Researcher: The target is a DUF1659 domain-containing protein from Enterococcus, or possibly one domain of it: MIQKLGTKLQVQIEQAGEDKQKKVNFQNVIDNPPEADVVKLGEIMAELSQPGSSLDSVIMTVQSRITKEVE

The starting binder is a 124-residue nanobody: EVQLVESGGGVVQPGRSLRLSCAASGFTISDYGMHWVRQAPGKGLEWIGYISSSGVTFYNPSLKSLVTISRDDSTNTLYLQMNSLRAEDTAIYYCAKEQKPGYRVYSKWASLYWGKGTLVTVSS

Predicted structure:
């Protein structure tokens, strides 16, 4: 049996002059969010960051529970 | 002509709830992404969240405010439900429309169509 436990997003933002990326986490995201909506979200987060920031990527994590069947 | 008119603001006590409305005309609200943004006195713009044309909502993860964005396609109206209001929620609240579906957000606040704003004051 497969049970979906949830979807999370982590937006990866490149900041000018910084070696580390800025990361913005979103919990409790709907299942299977449209790619265009996820990219739009990432671009919004980059715009809200310091000047010179840009969207690198968004990491989507989907968790599922797999259990053996019960007779 | 595109118009966005926010309403429902006013003075409210801490701990109370308030629902803001954004009446849209000149376009079909469900065809575009719609945003709520606020500006507290003396501060920059703070993005609250958006609802996509597909109906997907995302909220600013840095906000501690209990907010819900919805829309009613039959009345062409966007809503912001705010619960457990705090003094820190005092701000002018704006709705904003994306110009096109899938529009990329470069220099982006200037590229949105903005409403007039409605003032919410949370004070005892």
């Amino acid at each position: 049996m497969i049970q979906k436990l949830g979807t999370k997003l982590q937006v990866q933002i490149e900041q000018a002059g910084e070696d580390k990326q800025k990361k913005v986490n979103f919990q409790n995201v709907i299942d299977n969010p449209p790619e265009a909506d996820v990219v739009k979200l990432g671009e919004i987060m980059a715009e809200l960051s310091q000047p010179g920031s840009s969207l690198d990527s968004v990491i989507m994590t989907v968790q599922s529970r797999i259990t053996k069947e019960v007779e | 002509e595109v118009q966005l008119v926010e309403s429902g603001g006013g003075v409210v006590q801490p701990g109370r709830s308030l629902r803001l409305s954004c009446a849209a005309s000149g376009f079909t609200i469900s065809d575009y992404g719609m945003h709520w943004v606020r500006q507290a006195p003396g501060k920059g713009l703070e993005w609250i969240g958006y609802i996509s044309s597909s109906g997907v909502t995302f909220y600013n993860p840095s906000l501690k405010s209990l907010v819900t964005i919805s829309r009613d396609d039959s009345t062409n109206t966007l809503y912001l439900q705010m619960n457990s209001l705090r003094a820190e929620d005092t701000a002018i609240y704006y709705c904003a429309k994306e110009q096109k579906p899938g529009y990329r957000v470069y220099s982006k606040w200037a590229s949105l169509y903005w409403g007039k704003g409605t003032l919410v004051t949370v004070s005892s």

Where do they meet?

Modeller: The structures and binding changes are all computed predictions, not measurements. Numbering runs sequentially along each chain, without an antibody scheme.

The site centres on a helical stretch of the target, with charged D37, K40 and E47 beside hydrophobic L41, I44, M45 and L48. Binder F58, in CDR2, rests against target L9, F26, V29, D37 and L41, while the binder's framework W47 covers target I44, M45 and L48. CDR3 reaches target K40, E47 and L48.

Researcher: Binder Y59, in CDR2, only grazes target F26. What's Y59L likely to do to binding?

Modeller: Likely nothing. Leucine stays just as peripheral, which may explain the tolerance. Binder W47 picks up target F26 and binder Y103 picks up target A36, without evident benefit. The start remains the current lead.

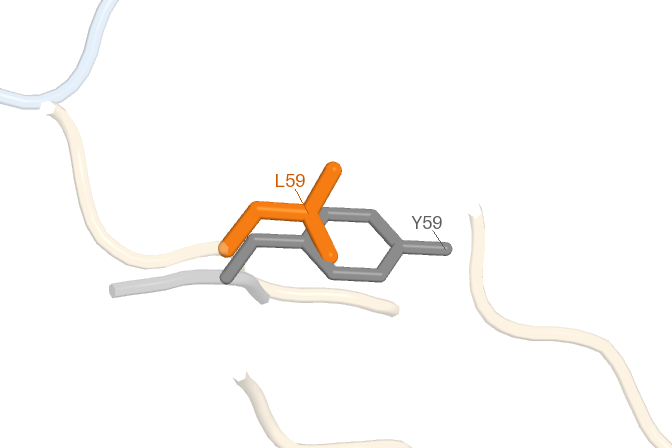
Y59L, old side chain gray and new orange, with no target residue (otherwise blue) close enough to draw. These views use one predicted model apiece and draw its polar contacts as dashes; some don't hold up in repeat predictions, and the text doesn't count them.

Researcher: Binder Y50, in CDR2, lies against target K40 and I44, and Y106, in CDR3, brushes target E43. Would Y50L/Y106R bind any differently?

Modeller: Yes, more weakly, by prediction. No reliable pose emerges. Losing the ring at 50 may cost packing, but either mutation could be responsible.

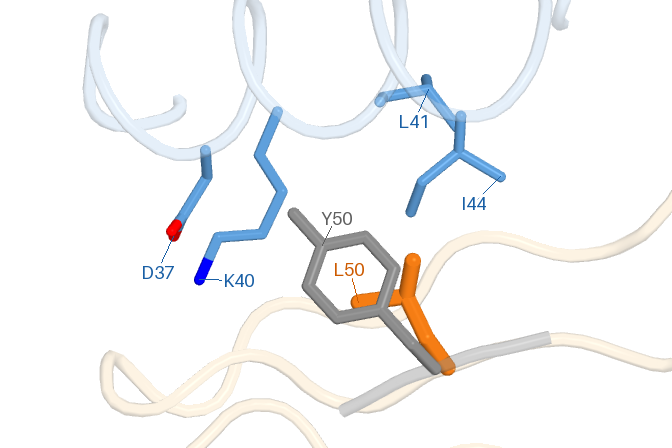
Y50L beside target D37, K40, L41 and I44.

Researcher: In CDR3, G102 skims target K40 and R104 skims target E43. I'm deciding whether to order G102V/R104S. Does it bind better or worse?

Modeller: Neither, it's predicted to be about the same. V102 makes a backbone hydrogen bond to target K40 and binder Y50 gains target L41, while S104 has no lasting contact. Small effects may cancel.

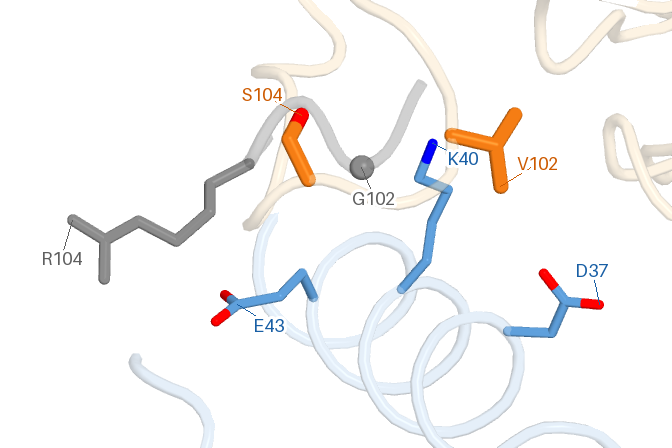
G102V/R104S with target D37, K40 and E43.

Researcher: Back at binder Y59, on the fringe of target F26, tell me whether Y59F gains or loses affinity.

Modeller: Neither; predicted affinity is unchanged. Phenylalanine keeps the same marginal contact, so the hydroxyl appears dispensable.

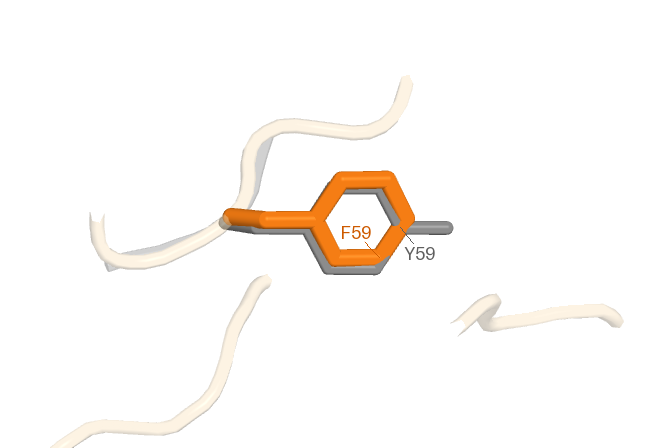
Y59F, with no target residue near enough to draw.

Researcher: What's R104G likely to do, given that arginine's faint contact with target E43?

Modeller: Likely enhance binding, so this becomes the current lead. G104 makes a backbone hydrogen bond to target E43, and binder Y103 settles against target A36. Glycine may allow a backbone shape that brings the loop closer. Serine, alongside G102V, gives no such gain.

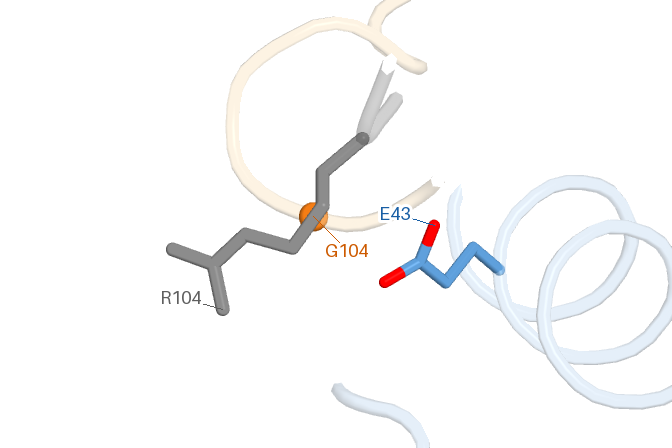
R104G beside target E43.

Researcher: A110, in CDR3, has no stable target contact. Would A110P bind any differently from the current lead?

Modeller: Yes, it's expected to bind more weakly. Proline only grazes target E47, so contacts don't explain the drop. Its rigid backbone may constrain the loop.

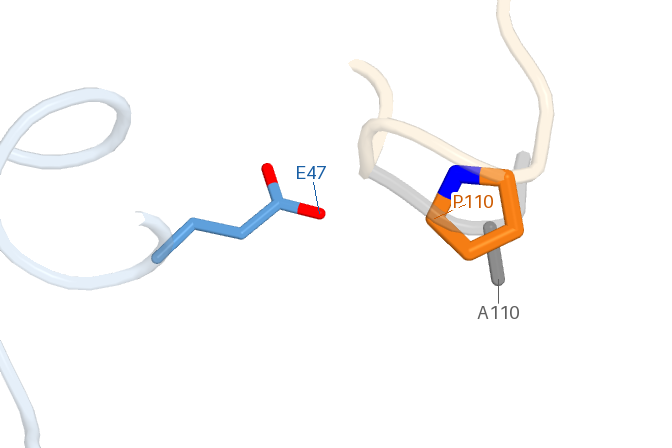
A110P beside target E47.

Researcher: Binder Y103 rests on target A36 and V39. Binder W109 covers target E47 and L48, with a backbone hydrogen bond to E47. Is Y103T/W109H better or worse?

Modeller: Worse; predicted binding drops. The pose is too uncertain to read. Both side chains shrink, plausibly sacrificing packing, but their effects can't be separated.

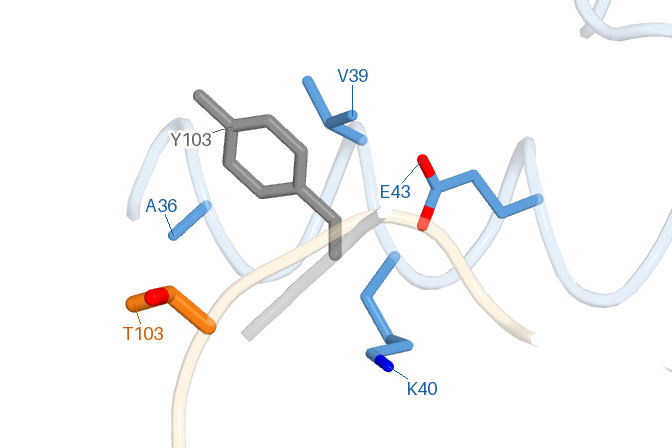
Y103T laid onto the earlier design's pose, with target A36, V39, K40 and E43.

Researcher: S107, in CDR3, hydrogen-bonds to target K40. Tell me whether S107K gains or loses affinity.

Modeller: It loses predicted affinity. K107 finds no steady partner, although binder Y50 and E98 add contacts. Giving up serine's hydrogen bond is the likely cost in this background.

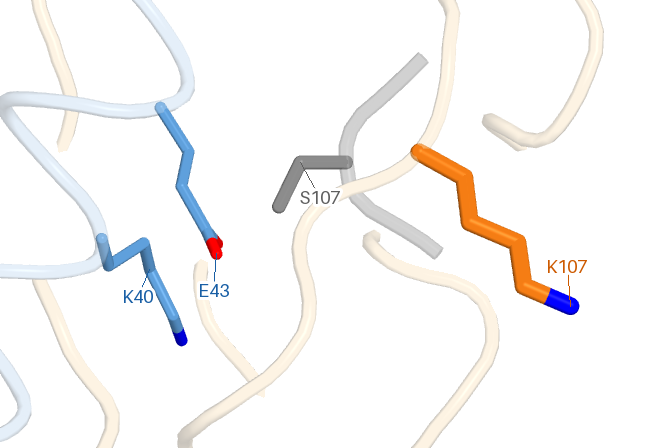
S107K with target K40 and E43.

Researcher: Binder Y106 now has no consistent contact, and binder K108 leans on target E47. What's Y106F/K108G likely to do?

Modeller: Likely enhance binding greatly, and both mutations join the current lead. F106 packs against target I44, E47 and L48, while G108 hardly meets E47. Binder Y103 adds packing and a hydrogen bond with target D37, and G104 makes a backbone bond to target K40, though W109 lets go of target E47. Glycine may let the loop seat a nonpolar ring on the helix, but neither mutation is isolated.

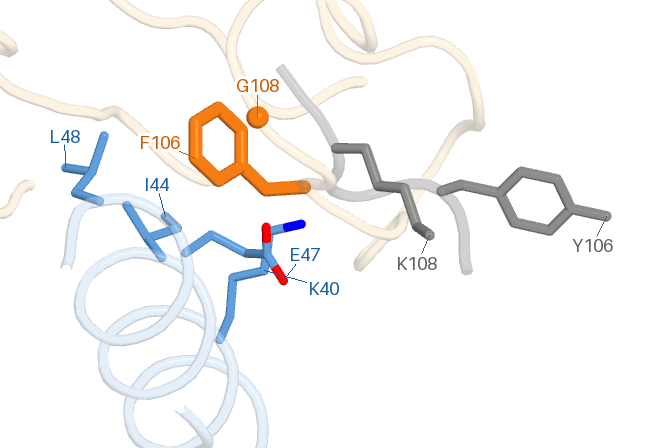
Y106F/K108G, the old binder laid onto the new pose, with target K40, I44, E47 and L48.

Researcher: Binder Y50 still covers target K40 and I44, and E98, in CDR3, forms a salt bridge with that lysine. Would Y50P/E98R bind any differently?

Modeller: Yes, far more weakly in the prediction, with no dependable pose. Proline removes the aromatic ring and may distort the strand, while arginine would bring positive charge toward target K40.

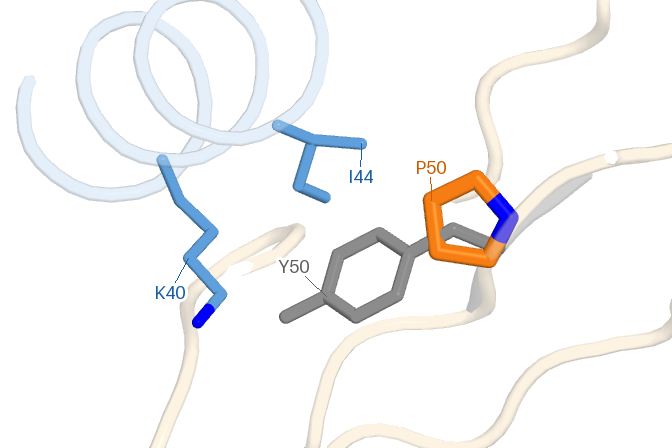
Y50P laid onto the earlier design's pose, with target K40 and I44.

Researcher: Y50E/Y103K replaces that same Y50 and binder Y103, which lies along target A36, D37 and K40 and hydrogen-bonds to D37. If I order it, should I expect better or worse?

Modeller: Much worse; predicted binding drops sharply. E50 only skims target K40, L41 and I44, K103 keeps just target A36, and binder F106 loses target L48. Complementary charges seem a poor substitute for aromatic packing here.

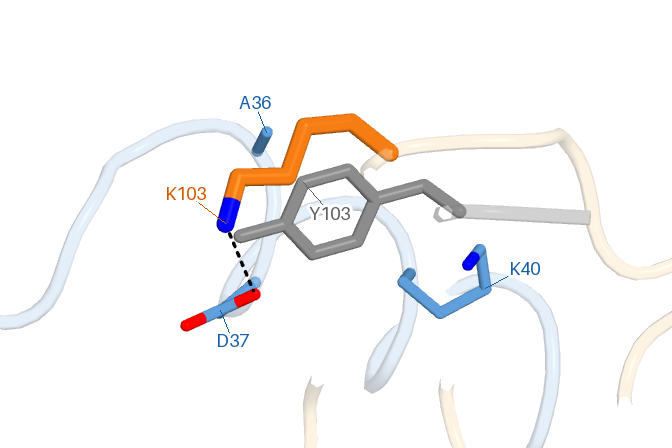
Y103K with target A36, D37 and K40.

Researcher: Binder S52, in CDR2, hydrogen-bonds to target D37, and G104 has its backbone bond to target K40. Does S52R/G104E gain or lose affinity?

Modeller: It loses a great deal of predicted affinity. Without a trustworthy pose, I can only suggest that arginine crowds position 52 or that the loop needs glycine's flexibility.

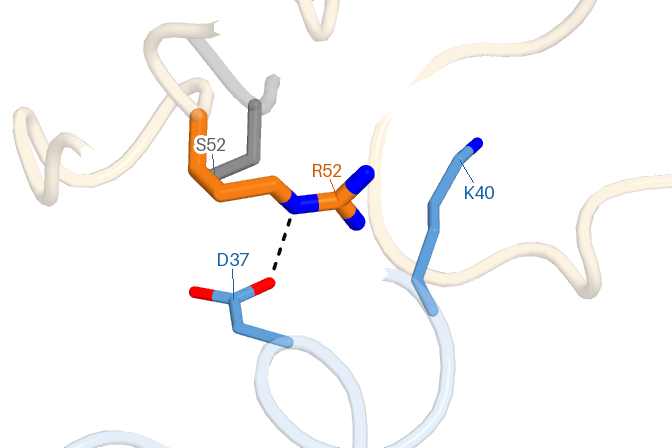
S52R with target D37 and K40.

Researcher: Binder Y59 grazes target F26, and binder S107 now just brushes target E47. What's Y59H/S107K likely to do?

Modeller: Likely enhance binding, and the current lead takes both. The new residues keep those faint contacts. Elsewhere, binder W47 gains target F26, binder P61 gains target N25, and G108 makes a backbone hydrogen bond to target E47, so the benefit may be indirect. Unlike before, S107K has no bond with target K40 to sacrifice, which could explain the different outcome, though Y59H may also matter.

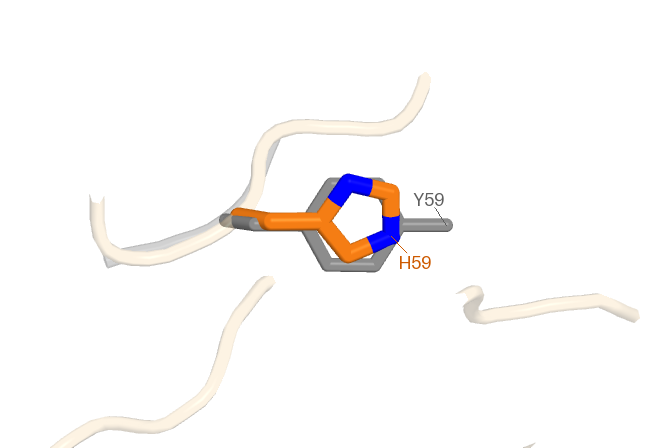
Y59H, with no target residue close enough to show.

Researcher: Binder E98 pairs with target K40, and F106 sits on target I44, E47 and L48. Would E98Y/F106E bind any differently?

Modeller: Yes, modelled binding is far weaker. Y98 rests against target K40 without the salt bridge, and E106 scarcely reaches target E47. Glutamate probably suits neither that acidic neighbour nor the hydrophobic patch.

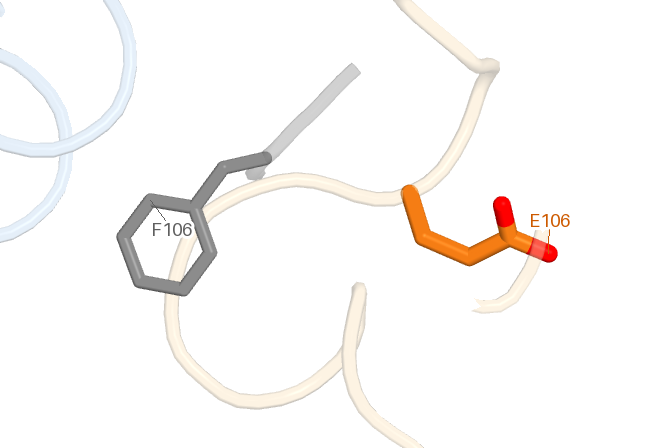
F106E, the old binder laid onto the new pose, with no target residue close enough to draw.

Researcher: Binder S52 bonds to target D37, while K107 lightly touches target E47. Is S52Y/K107Y better or worse?

Modeller: Far worse, by prediction. Y52 lies against target D37 and K40 and hydrogen-bonds to the backbone of D37 and L41, while Y107 has no stable partner. Binder V56 and F58 lose target D37, and binder W47 loses target F26. A bulky residue at 52 may make its contacts at its neighbours' expense.

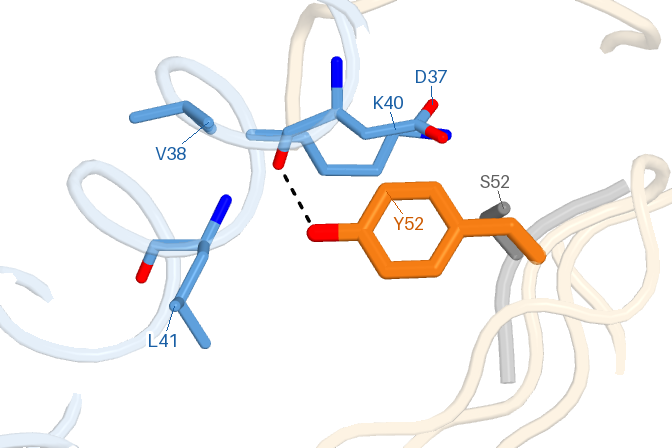
S52Y with target D37, V38, K40 and L41.

Researcher: Binder K107 brushes target E47, and G108 has a backbone bond to it. Tell me whether K107T/G108K gains or loses affinity.

Modeller: It loses computed affinity heavily. T107 makes no lasting contact, K108 only grazes target E47, and binder Y103 loses its hydrogen bond to target D37. Extra packing by binder V56 and E98 doesn't compensate. That fits a loop-shaping role for G108, without isolating it.

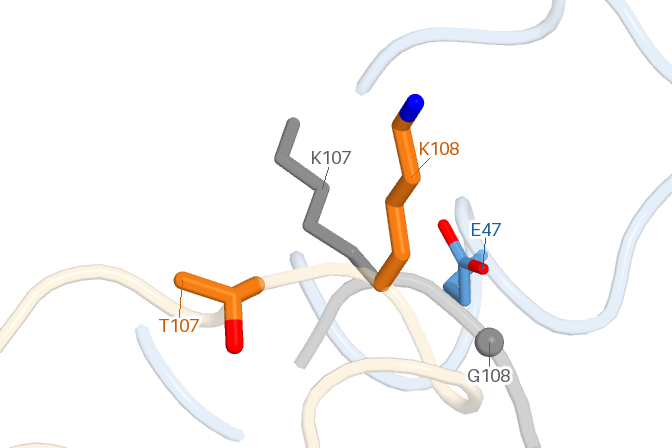
K107T/G108K beside target E47.

Researcher: Binder F106 covers target I44, E47 and L48, and binder W109 also rests on L48. What's F106Y/W109L likely to do?

Modeller: Likely diminish binding severely. Y106 meets target E43, I44 and E47, hydrogen-bonding to E47, and L109 also packs and makes a backbone bond there. Neither holds target L48. Binder H35, W47 and P61 lose contacts, while Y50 and V56 gain some. The hydroxyl may steer the ring toward polar partners, or leucine may be too small at 109.

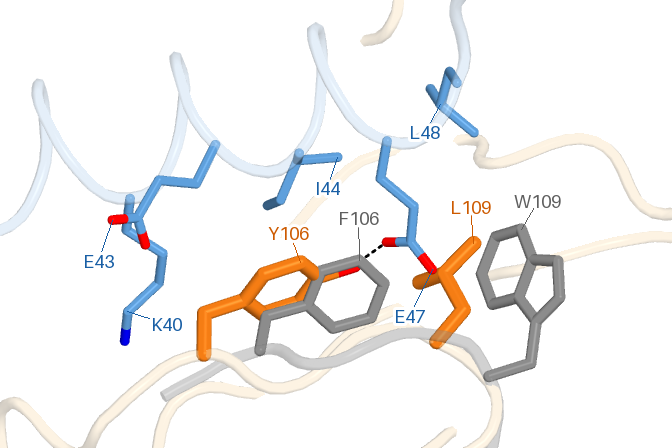
F106Y/W109L, the old binder laid onto the new pose, with target K40, E43, I44, E47 and L48.

Researcher: Binder S52 bonds to target D37, and F58 nestles among target L9, F26, V29, D37 and L41. Would S52L/F58N bind any differently?

Modeller: Yes, it's predicted to bind far more weakly. L52 touches target D37 without a hydrogen bond, and N58 retains only target L41. Packing shifts elsewhere, and binder S54 also loses its bond to target D37. Both mutations look mismatched, putting a nonpolar group beside a charge and a small polar one on a hydrophobic patch.

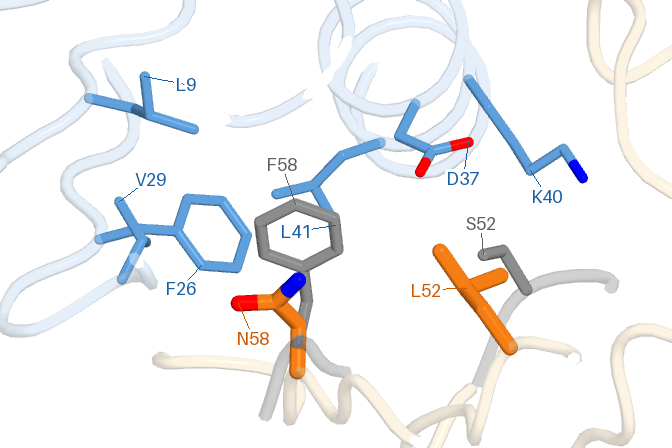
S52L/F58N with target L9, F26, V29, D37, K40 and L41.

Researcher: Binder H59 skims target F26, and W109 leans on target L48. I'm considering ordering H59R/W109Y. Better or worse?

Modeller: Neither, predicted binding is about the same, so the current lead stays. R59 remains peripheral and Y109 keeps target L48, suggesting another large aromatic can serve. Binder W47 loses target F26 and G108 loses its bond to target E47, so those contacts may not be essential.

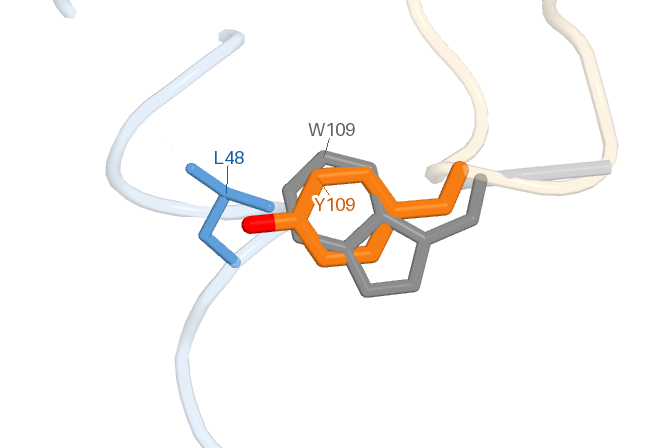
W109Y beside target L48.

Researcher: Which design comes out best overall?

Modeller: The one carrying Y59H/R104G/Y106F/S107K/K108G, with a confidently modelled interface and far better predicted binding than the start: EVQLVESGGGVVQPGRSLRLSCAASGFTISDYGMHWVRQAPGKGLEWIGYISSSGVTFHNPSLKSLVTISRDDSTNTLYLQMNSLRAEDTAIYYCAKEQKPGYGVFKGWASLYWGKGTLVTVSS

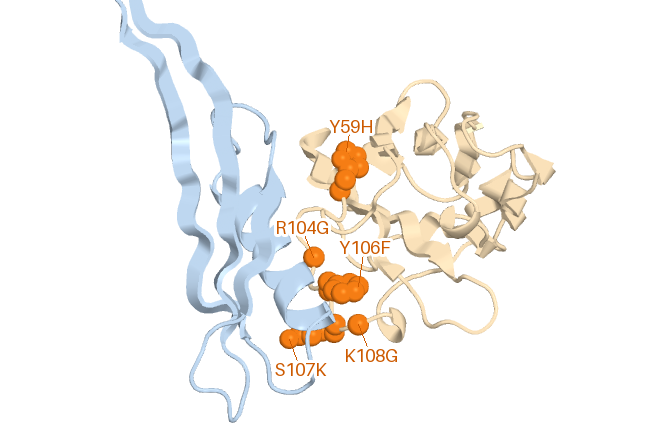
The final complex, target pale blue and binder pale orange, with side chains that differ from the start as orange spheres.

Researcher: What does this target want from a binder?

Modeller: The predictions favor aromatic coverage of its hydrophobic surface: binder F58 on the patch around target F26 and L41, binder W47 and Y50 around target I44, and binder F106 across target I44 and L48. Binder Y103 covers target A36, D37 and K40, and tryptophan or tyrosine at 109 covers target L48.

Around that packing, they favor a small hydrogen-bonding serine at binder 52 for target D37, glutamate at 98 for target K40, and glycines at 104 and 108, which probably let CDR3 fit against the helix. Binder position 59 tolerates varied side chains, while lysine at 107 seems to depend on context.

They disfavor variants that replace the interface aromatics with small or charged residues, enlarge 52, reverse the charge at 98, or put proline at 50 or 110. Most of those preferences come from paired mutations, so each position's share remains an inference.